Interviewer: The starting design is an 81-residue minibinder against the death domain of the Caenorhabditis elegans netrin receptor UNC-5.

Target: ELARLLDMPNESHSDWRGLAKKLHYDRYLQFFASFPDCSPTSLLLDLWEASSSGSARAVPDLLQTLRVMGRPDAVMVLERFL

Binder: SNLSPGEQEAVNKVLTKEAFKSIRKLIKKIKKRPLTEKEKDEASAEFLSLIETIAGSSKKKADDEEAKAYFIEFAKILKAQ

Structure prediction before any mutation:
């Protein structure tokens, strides 16, 4: 669900590339697109989850990042599963 | 290419196997000590090249999943430094 929203490129770059930059994964942008049968958003979120180590701040920080990106549609999807 | 389909498949299997071997060596290398930011960039470029080799030489979903798992481990190690 969330991957479908952010995998779609847009002109303002409020997509998975923008999310990766906000989460400080700029070094790995090419990697997220290098797996042909994999959603870039899904892989980015897998990396983010692995790096967050279950921090209580992880989900709130992700929600705030999506809000700053101007993606309330993505915020609503994520909040359904909290 | 002058290779038969069987010969090409055998070459691709070797390329895939060697790329995974190189990935495992790279992961061991980055675990030994903290890297500078330049060294992190260099290691990341090497890892990306190996991922691209696997994508070009293998169509197996299992290889794709293994490469993704290594990428997640690699990035986690570098972030923790």
């Amino acid at each position: 669900e969330l991957a479908r929203l952010l995998d779609m490129p847009n002109e303002s770059h409020s997509d998975w590339r923008g999310l990766a930059k906000k989460l400080h994964y700029d070094r790995y942008l090419q990697f997220f697109a290098s797996f042909p049968d994999c959603s870039p958003t899904s892989l980015l979120l897998d990396l983010w989850e692995a790096s967050s180590s279950g921090s209580a701040r992880a989900v709130p920080d992700l929600l705030q990042t999506l809000r700053v990106m101007g993606r309330p549609d993505a915020v609503m999807v994520l909040e359904r599963f909290l | 290419s002058n290779l038969s389909p069987g010969e090409q498949e055998a070459v691709n299997k070797v390329l895939t196997k060697e790329a995974f071997k190189s990935i495992r060596k790279l992961i061991k290398k980055i675990k030994k000590r903290p890297l500078t930011e330049k060294e992190k960039d260099e290691a990341s470029a090497e890892f990306l090249s190996l991922i691209e080799t696997i994508a070009g030489s293998s169509k197996k979903k299992a290889d794709d999943e293994e490469a993704k798992a290594y990428f997640i481990e690699f990035a986690k190690i570098l972030k923790a430094q």

How does it sit?

Designer: Binder helix 2 runs past the target's Arg27, Gln30, Phe31 and Phe35. Helix 3 covers a largely hydrophobic target patch that includes Tyr28, Phe32, Leu43 and Leu47. The structures are computed, and each change in binding is a prediction model's assessment of the interface, not a measurement.

Interviewer: With that as the baseline, what does threonine in place of Ser44 do?

Designer: Ser44, in helix 2, rests against target Arg27. The mutation is predicted to be deleterious. The binder has no reliable placement, so contacts cannot explain why.

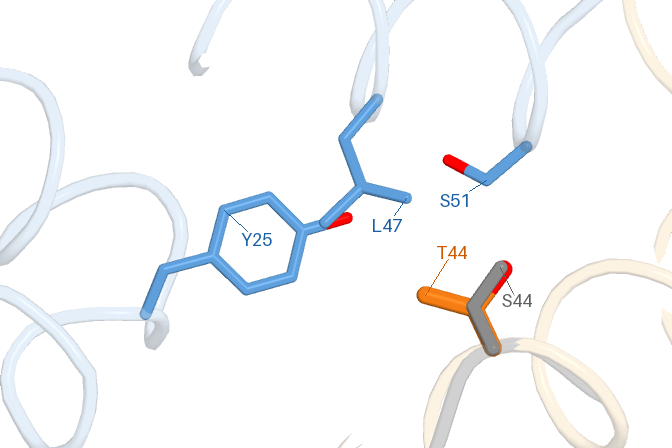
Threonine (orange) in place of Ser44 (gray), with the old binder overlaid on the new pose and target Tyr25, Leu47 and Ser51 in blue. The close-ups each come from a single predicted structure, whose polar contacts are dashed; some don't hold up in repeat predictions, and the text doesn't count them.

Interviewer: Tyrosine in place of Ile51?

Designer: Ile51, further along helix 2, touches target Phe35. The modelled interaction gets weaker. The pose is uncertain, though the ring may be too bulky.

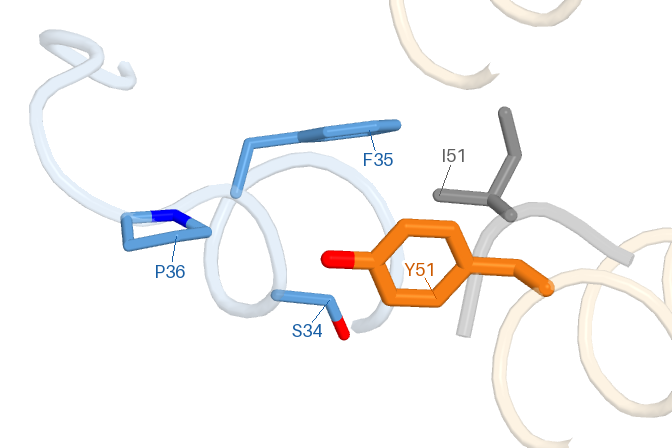
Tyrosine in place of Ile51, with target Ser34, Phe35 and Pro36.

Interviewer: Phenylalanine in place of Lys68?

Designer: This helix 3 lysine lies against target Phe35, Cys38 and Leu43. Replacing it is predicted to be deleterious. No dependable pose emerges; perhaps a flexible chain fits better than a rigid ring.

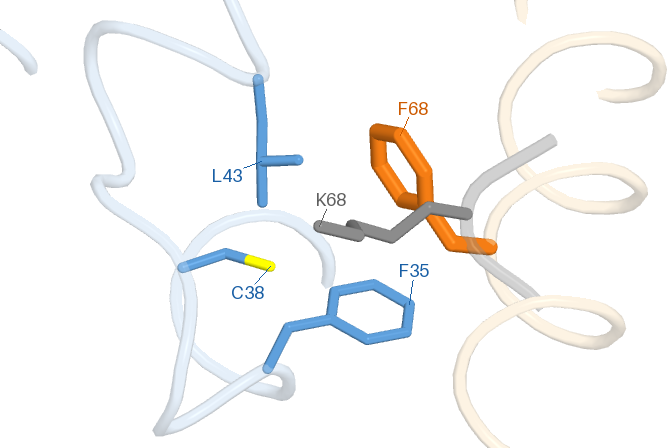
Phenylalanine in place of Lys68, with target Phe35, Cys38 and Leu43.

Interviewer: And phenylalanine in place of Ala75?

Designer: Ala75, in helix 3, meets target Tyr28 and Leu47. The prediction is about neutral, so the baseline stays. Where the ring would sit is unclear.

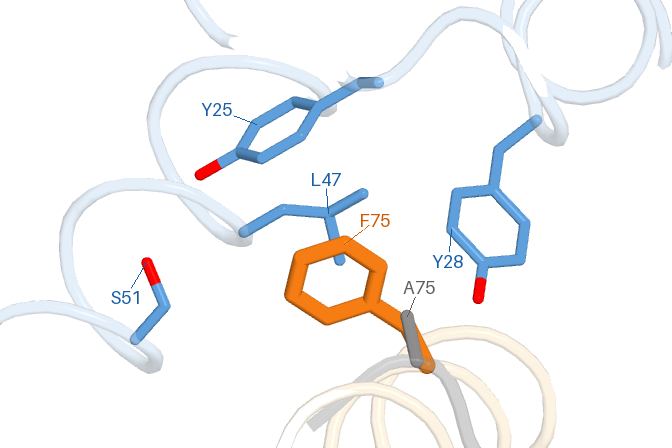
Phenylalanine in place of Ala75, with target Tyr25, Tyr28, Leu47 and Ser51.

Interviewer: What about methionine in place of Phe71?

Designer: Phe71 reaches from helix 3 to target Tyr28, Phe31, Phe32, Phe35 and Leu43. The modelled interaction weakens. The new geometry is unreliable, but that aromatic cluster plausibly prefers a ring.

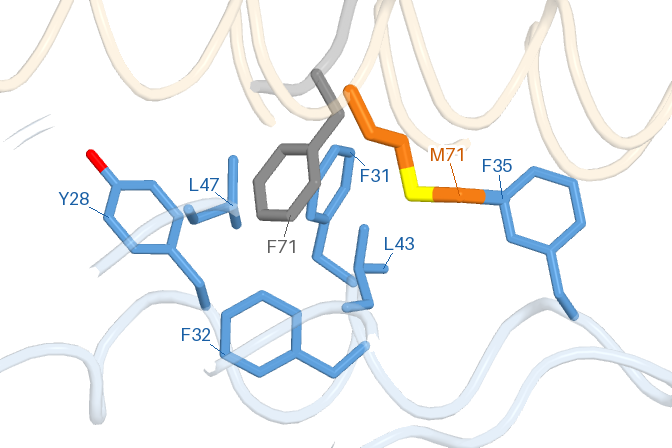
Methionine in place of Phe71, with target Tyr28, Phe31, Phe32 and Phe35.

Interviewer: Methionine in place of Phe47?

Designer: Phe47, in helix 2, leans on target Phe31. On this baseline the mutation is predicted to be deleterious, with no trustworthy pose to show why.

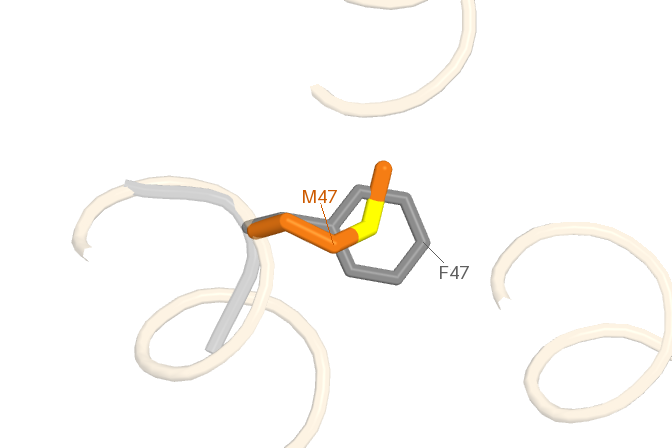
Methionine in place of Phe47, with the old binder overlaid on the new pose and no target residue close enough to draw.

Interviewer: Tryptophan in place of Lys40?

Designer: Lys40, in helix 2, lies alongside target Arg27. This design has a weaker modelled interaction. Its placement is uncertain, but removing a like charge is evidently not enough to help.

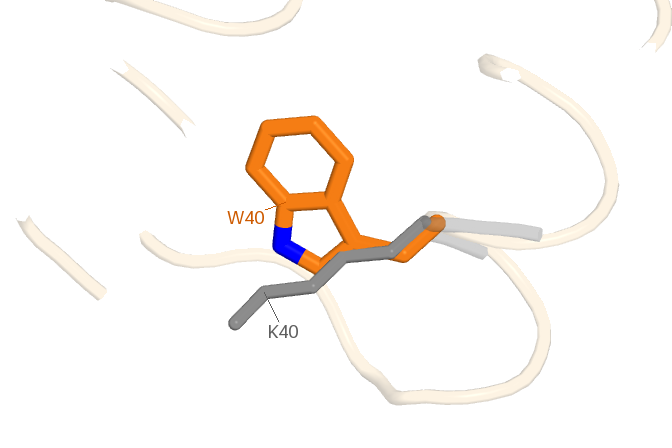
Tryptophan in place of Lys40, with the old binder overlaid on the new pose and no target residue within drawing range.

Interviewer: Tyrosine in place of Phe47?

Designer: That adds a hydroxyl to the ring touching target Phe31, and is predicted to be deleterious. Burying a polar group may be costly, though no reliable pose confirms it.

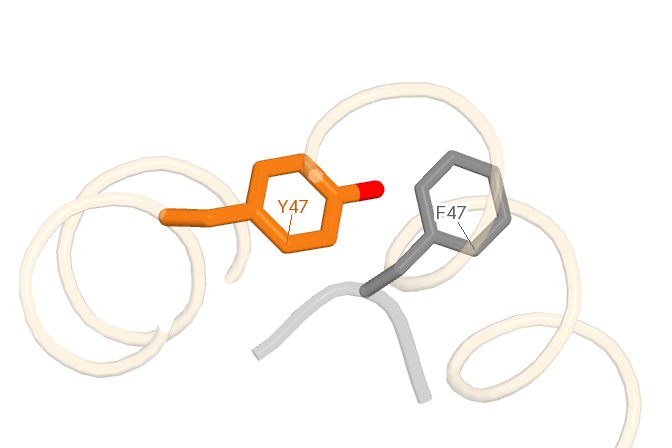
Tyrosine in place of Phe47, with the old binder overlaid on the new pose and no target residue near enough to show.

Interviewer: Valine in place of Lys40, together with serine in place of Phe47?

Designer: The old residues touch target Arg27 and Phe31, respectively. The modelled interaction gets weaker. The pose is unresolved, and neither mutation can be blamed alone.

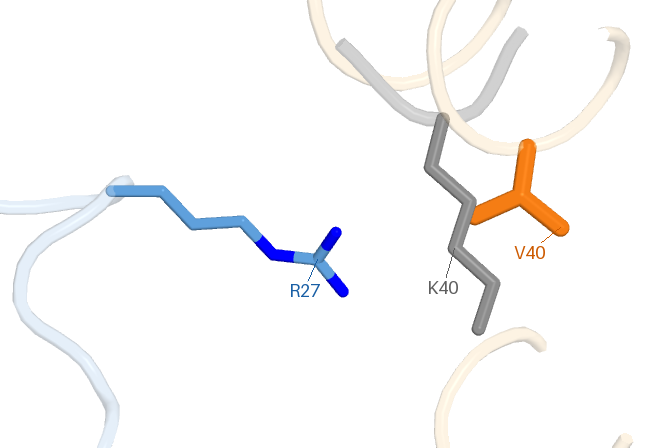
Valine in place of Lys40, with target Arg27.

Interviewer: Isoleucine in place of Asp64?

Designer: Asp64, in helix 3, only grazes target Phe35 and Pro36. The mutation is predicted to be strongly beneficial, and this design becomes the baseline. Ile64 packs against both loop residues, which probably suit a hydrocarbon better than a carboxylate that needs water. Binder Ala55 also gains target Pro36, and binder Ile72 gains target Asp46 and Leu47, while binder Lys79 loses target Ser51.

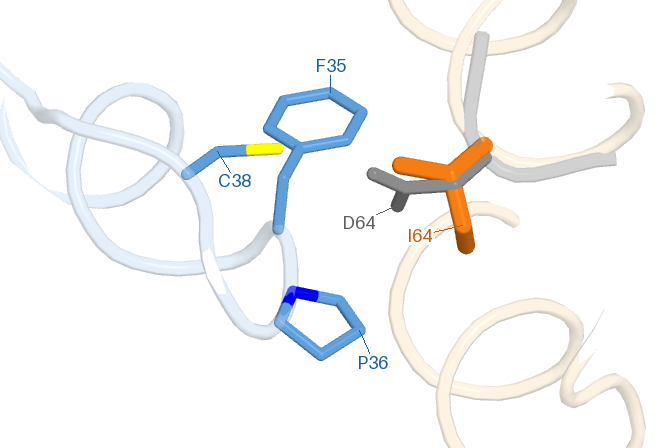
Isoleucine in place of Asp64, with target Phe35, Pro36 and Cys38.

Interviewer: Methionine in place of Phe47, plus leucine in place of Lys76?

Designer: Phe47 contacts target Phe31, and Lys76, in helix 3, contacts target Ala50. The modelled interaction gets stronger, and both mutations join the baseline. Met47 keeps its partner, Leu76 covers target Ala50 and Ser51, and binder Lys79 hydrogen-bonds to that serine. Leucine may pack well over these small residues. Methionine alone was unfavorable on the earlier baseline, but neither mutation is isolated on this one.

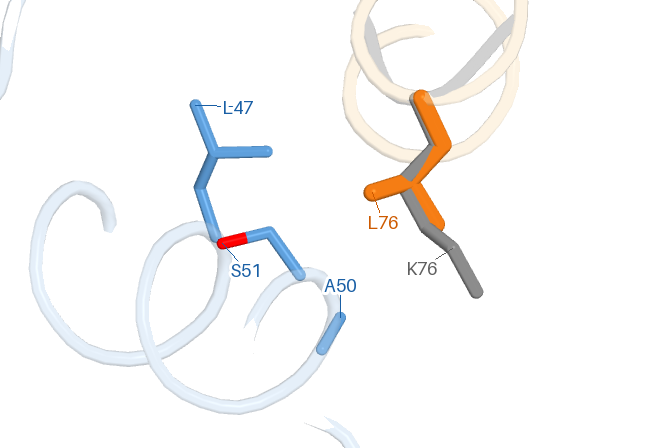
Leucine in place of Lys76, with target Leu47, Ala50 and Ser51.

Interviewer: Glutamine in place of Asp41, with isoleucine in place of Phe71?

Designer: Asp41, in helix 2, forms a salt bridge with target Arg27, and Phe71 sits in the target's aromatic cluster. The pair is predicted to be strongly deleterious. No credible pose remains; losing the charge, the ring or both could be responsible.

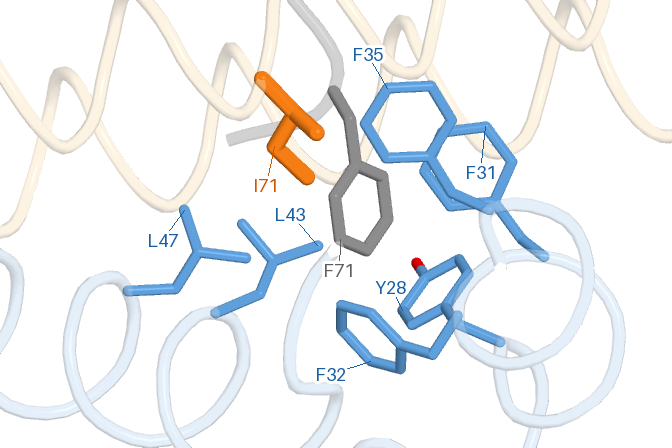
Isoleucine in place of Phe71, with target Tyr28, Phe31, Phe32 and Leu43.

Interviewer: Arginine in place of Glu52, and tyrosine in place of Leu76?

Designer: Glu52, in helix 2, just brushes target Ser34, while Leu76 covers target Ala50 and Ser51. The modelled interaction weakens. Arg52 hydrogen-bonds to target Gln30 and Ser34, and Tyr76 keeps leucine's partners. However, binder Lys79 loses its hydrogen bond and binder Ile72 leaves target Asp46, which may outweigh the gains.

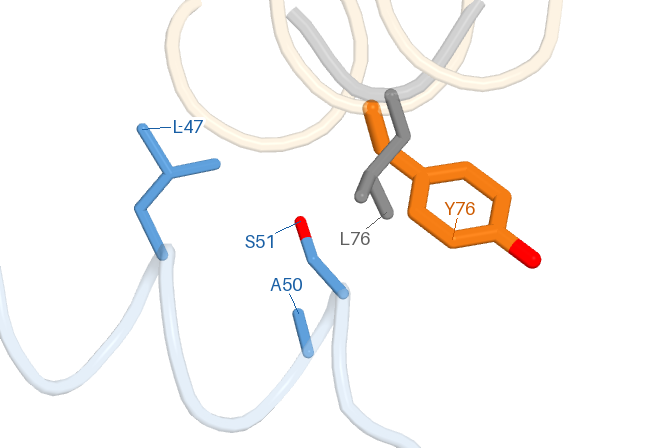
Tyrosine in place of Leu76, with target Leu47, Ala50 and Ser51.

Interviewer: Methionine in place of Ala67, and asparagine in place of Leu76?

Designer: Ala67, in helix 3, scarcely reaches target Phe35; Leu76 rests on target Ala50 and Ser51. Together the mutations are predicted to be deleterious. Met67 packs against target Phe35, but binder Ile64 loses that contact, and Asn76 hardly meets the target. Either loss could matter.

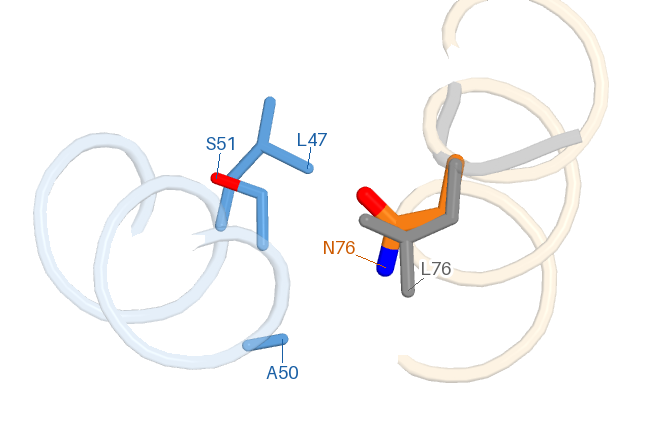
Asparagine in place of Leu76, with target Leu47, Ala50 and Ser51.

Interviewer: What does threonine in place of Ser44 do on this baseline?

Designer: Ser44 now touches target Arg27 and Phe31. The modelled interaction gets slightly weaker. Threonine keeps both partners, so the contacts offer no clear explanation.

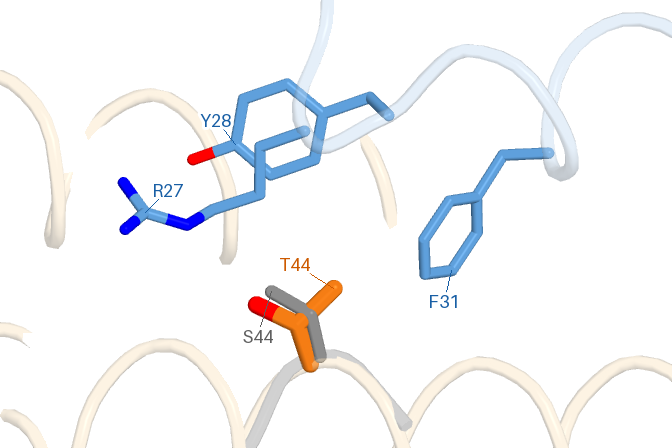
Threonine in place of Ser44, with target Arg27, Tyr28 and Phe31.

Interviewer: Serine in place of Glu37?

Designer: Glu37, in helix 2, makes a salt bridge with target Arg27. The mutation is predicted to be neutral and is not kept. Serine hydrogen-bonds to the same arginine, which may suffice while binder Asp41 supplies a negative charge.

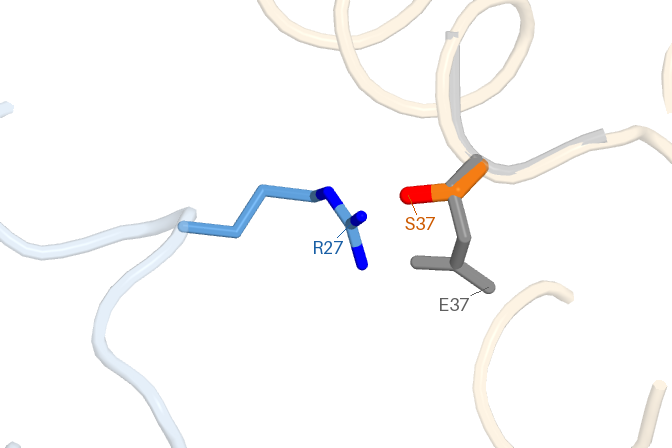
Serine in place of Glu37, with target Arg27.

Interviewer: Glutamine in place of Asp41, with valine in place of Phe71?

Designer: Asp41 pairs with target Arg27, and Phe71 contacts target Tyr28, Phe31, Phe32 and Leu43. The modelled interaction becomes far weaker, without a dependable pose. Valine may underfill the site, but its effect cannot be separated from the lost charge.

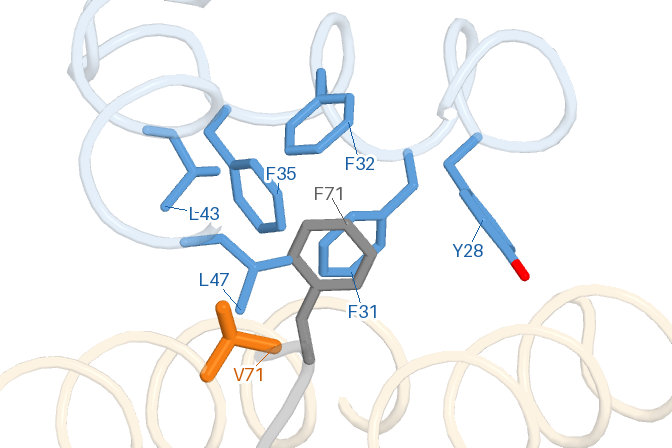
Valine in place of Phe71, with target Tyr28, Phe31, Phe32 and Leu43.

Interviewer: Methionine in place of Lys79?

Designer: Lys79, in helix 3, hydrogen-bonds to target Ser51. The mutation is predicted to be slightly beneficial and is carried forward. Met79 lies against target Tyr25, Tyr28 and Leu47, while binder Phe74 loses target Tyr28. The new nonpolar packing may narrowly outweigh that loss and the missing hydrogen bond.

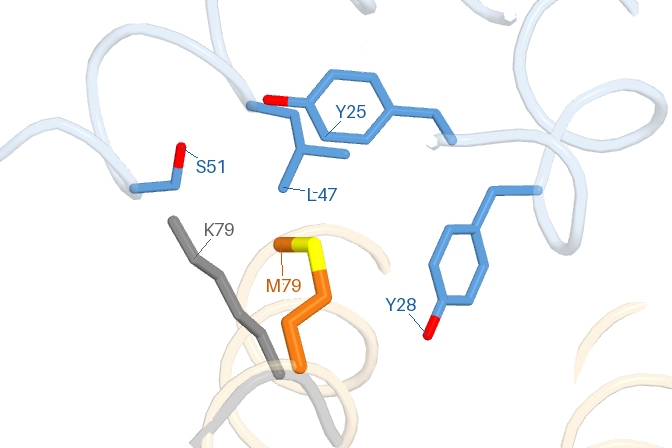
Methionine in place of Lys79, with target Tyr25, Tyr28, Leu47 and Ser51.

Interviewer: Which design ranks best overall?

Designer: The one with methionine in place of Phe47, isoleucine in place of Asp64, leucine in place of Lys76 and methionine in place of Lys79. Its modelled interaction is far stronger than the starting design's, and its interface is predicted with confidence.

Sequence: SNLSPGEQEAVNKVLTKEAFKSIRKLIKKIKKRPLTEKEKDEASAEMLSLIETIAGSSKKKADIEEAKAYFIEFALILMAQ

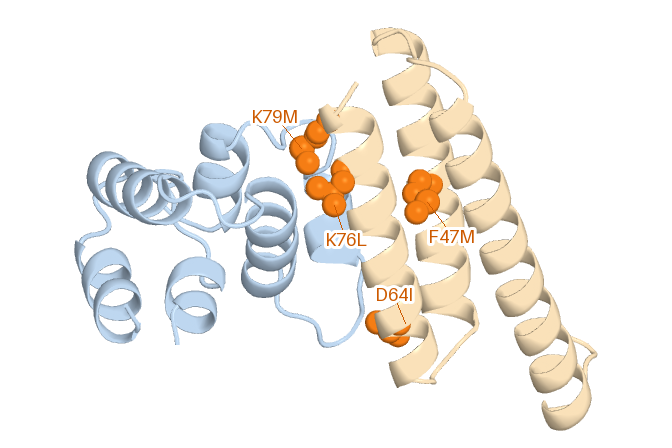
The whole final complex, with the target pale blue, the binder pale orange and the side chains that differ from the start as orange spheres.

Interviewer: What does this target want from a binder?

Designer: The predictions favor a largely hydrophobic face on helix 3. The clearest gain is isoleucine at binder position 64, against target Phe35 and Pro36. Binder Phe71 occupies the aromatic cluster, flanked by Lys68, Ile72 and Ala75, while Leu76 and Met79 extend the packing around target Leu47. On helix 2, the favored design has nonpolar Met47, Leu48 and Ile51 over target Phe31, a small serine at 44, and Asp41 paired with target Arg27. Binder position 37 accepts glutamate or serine.

The predictions discourage replacing binder Phe71, especially together with Asp41, and putting threonine at 44. The aromatic replacements at 40, 51 and 68 also fare worse, though in uncertain poses. So do tyrosine and asparagine at 76, each seen only alongside another mutation.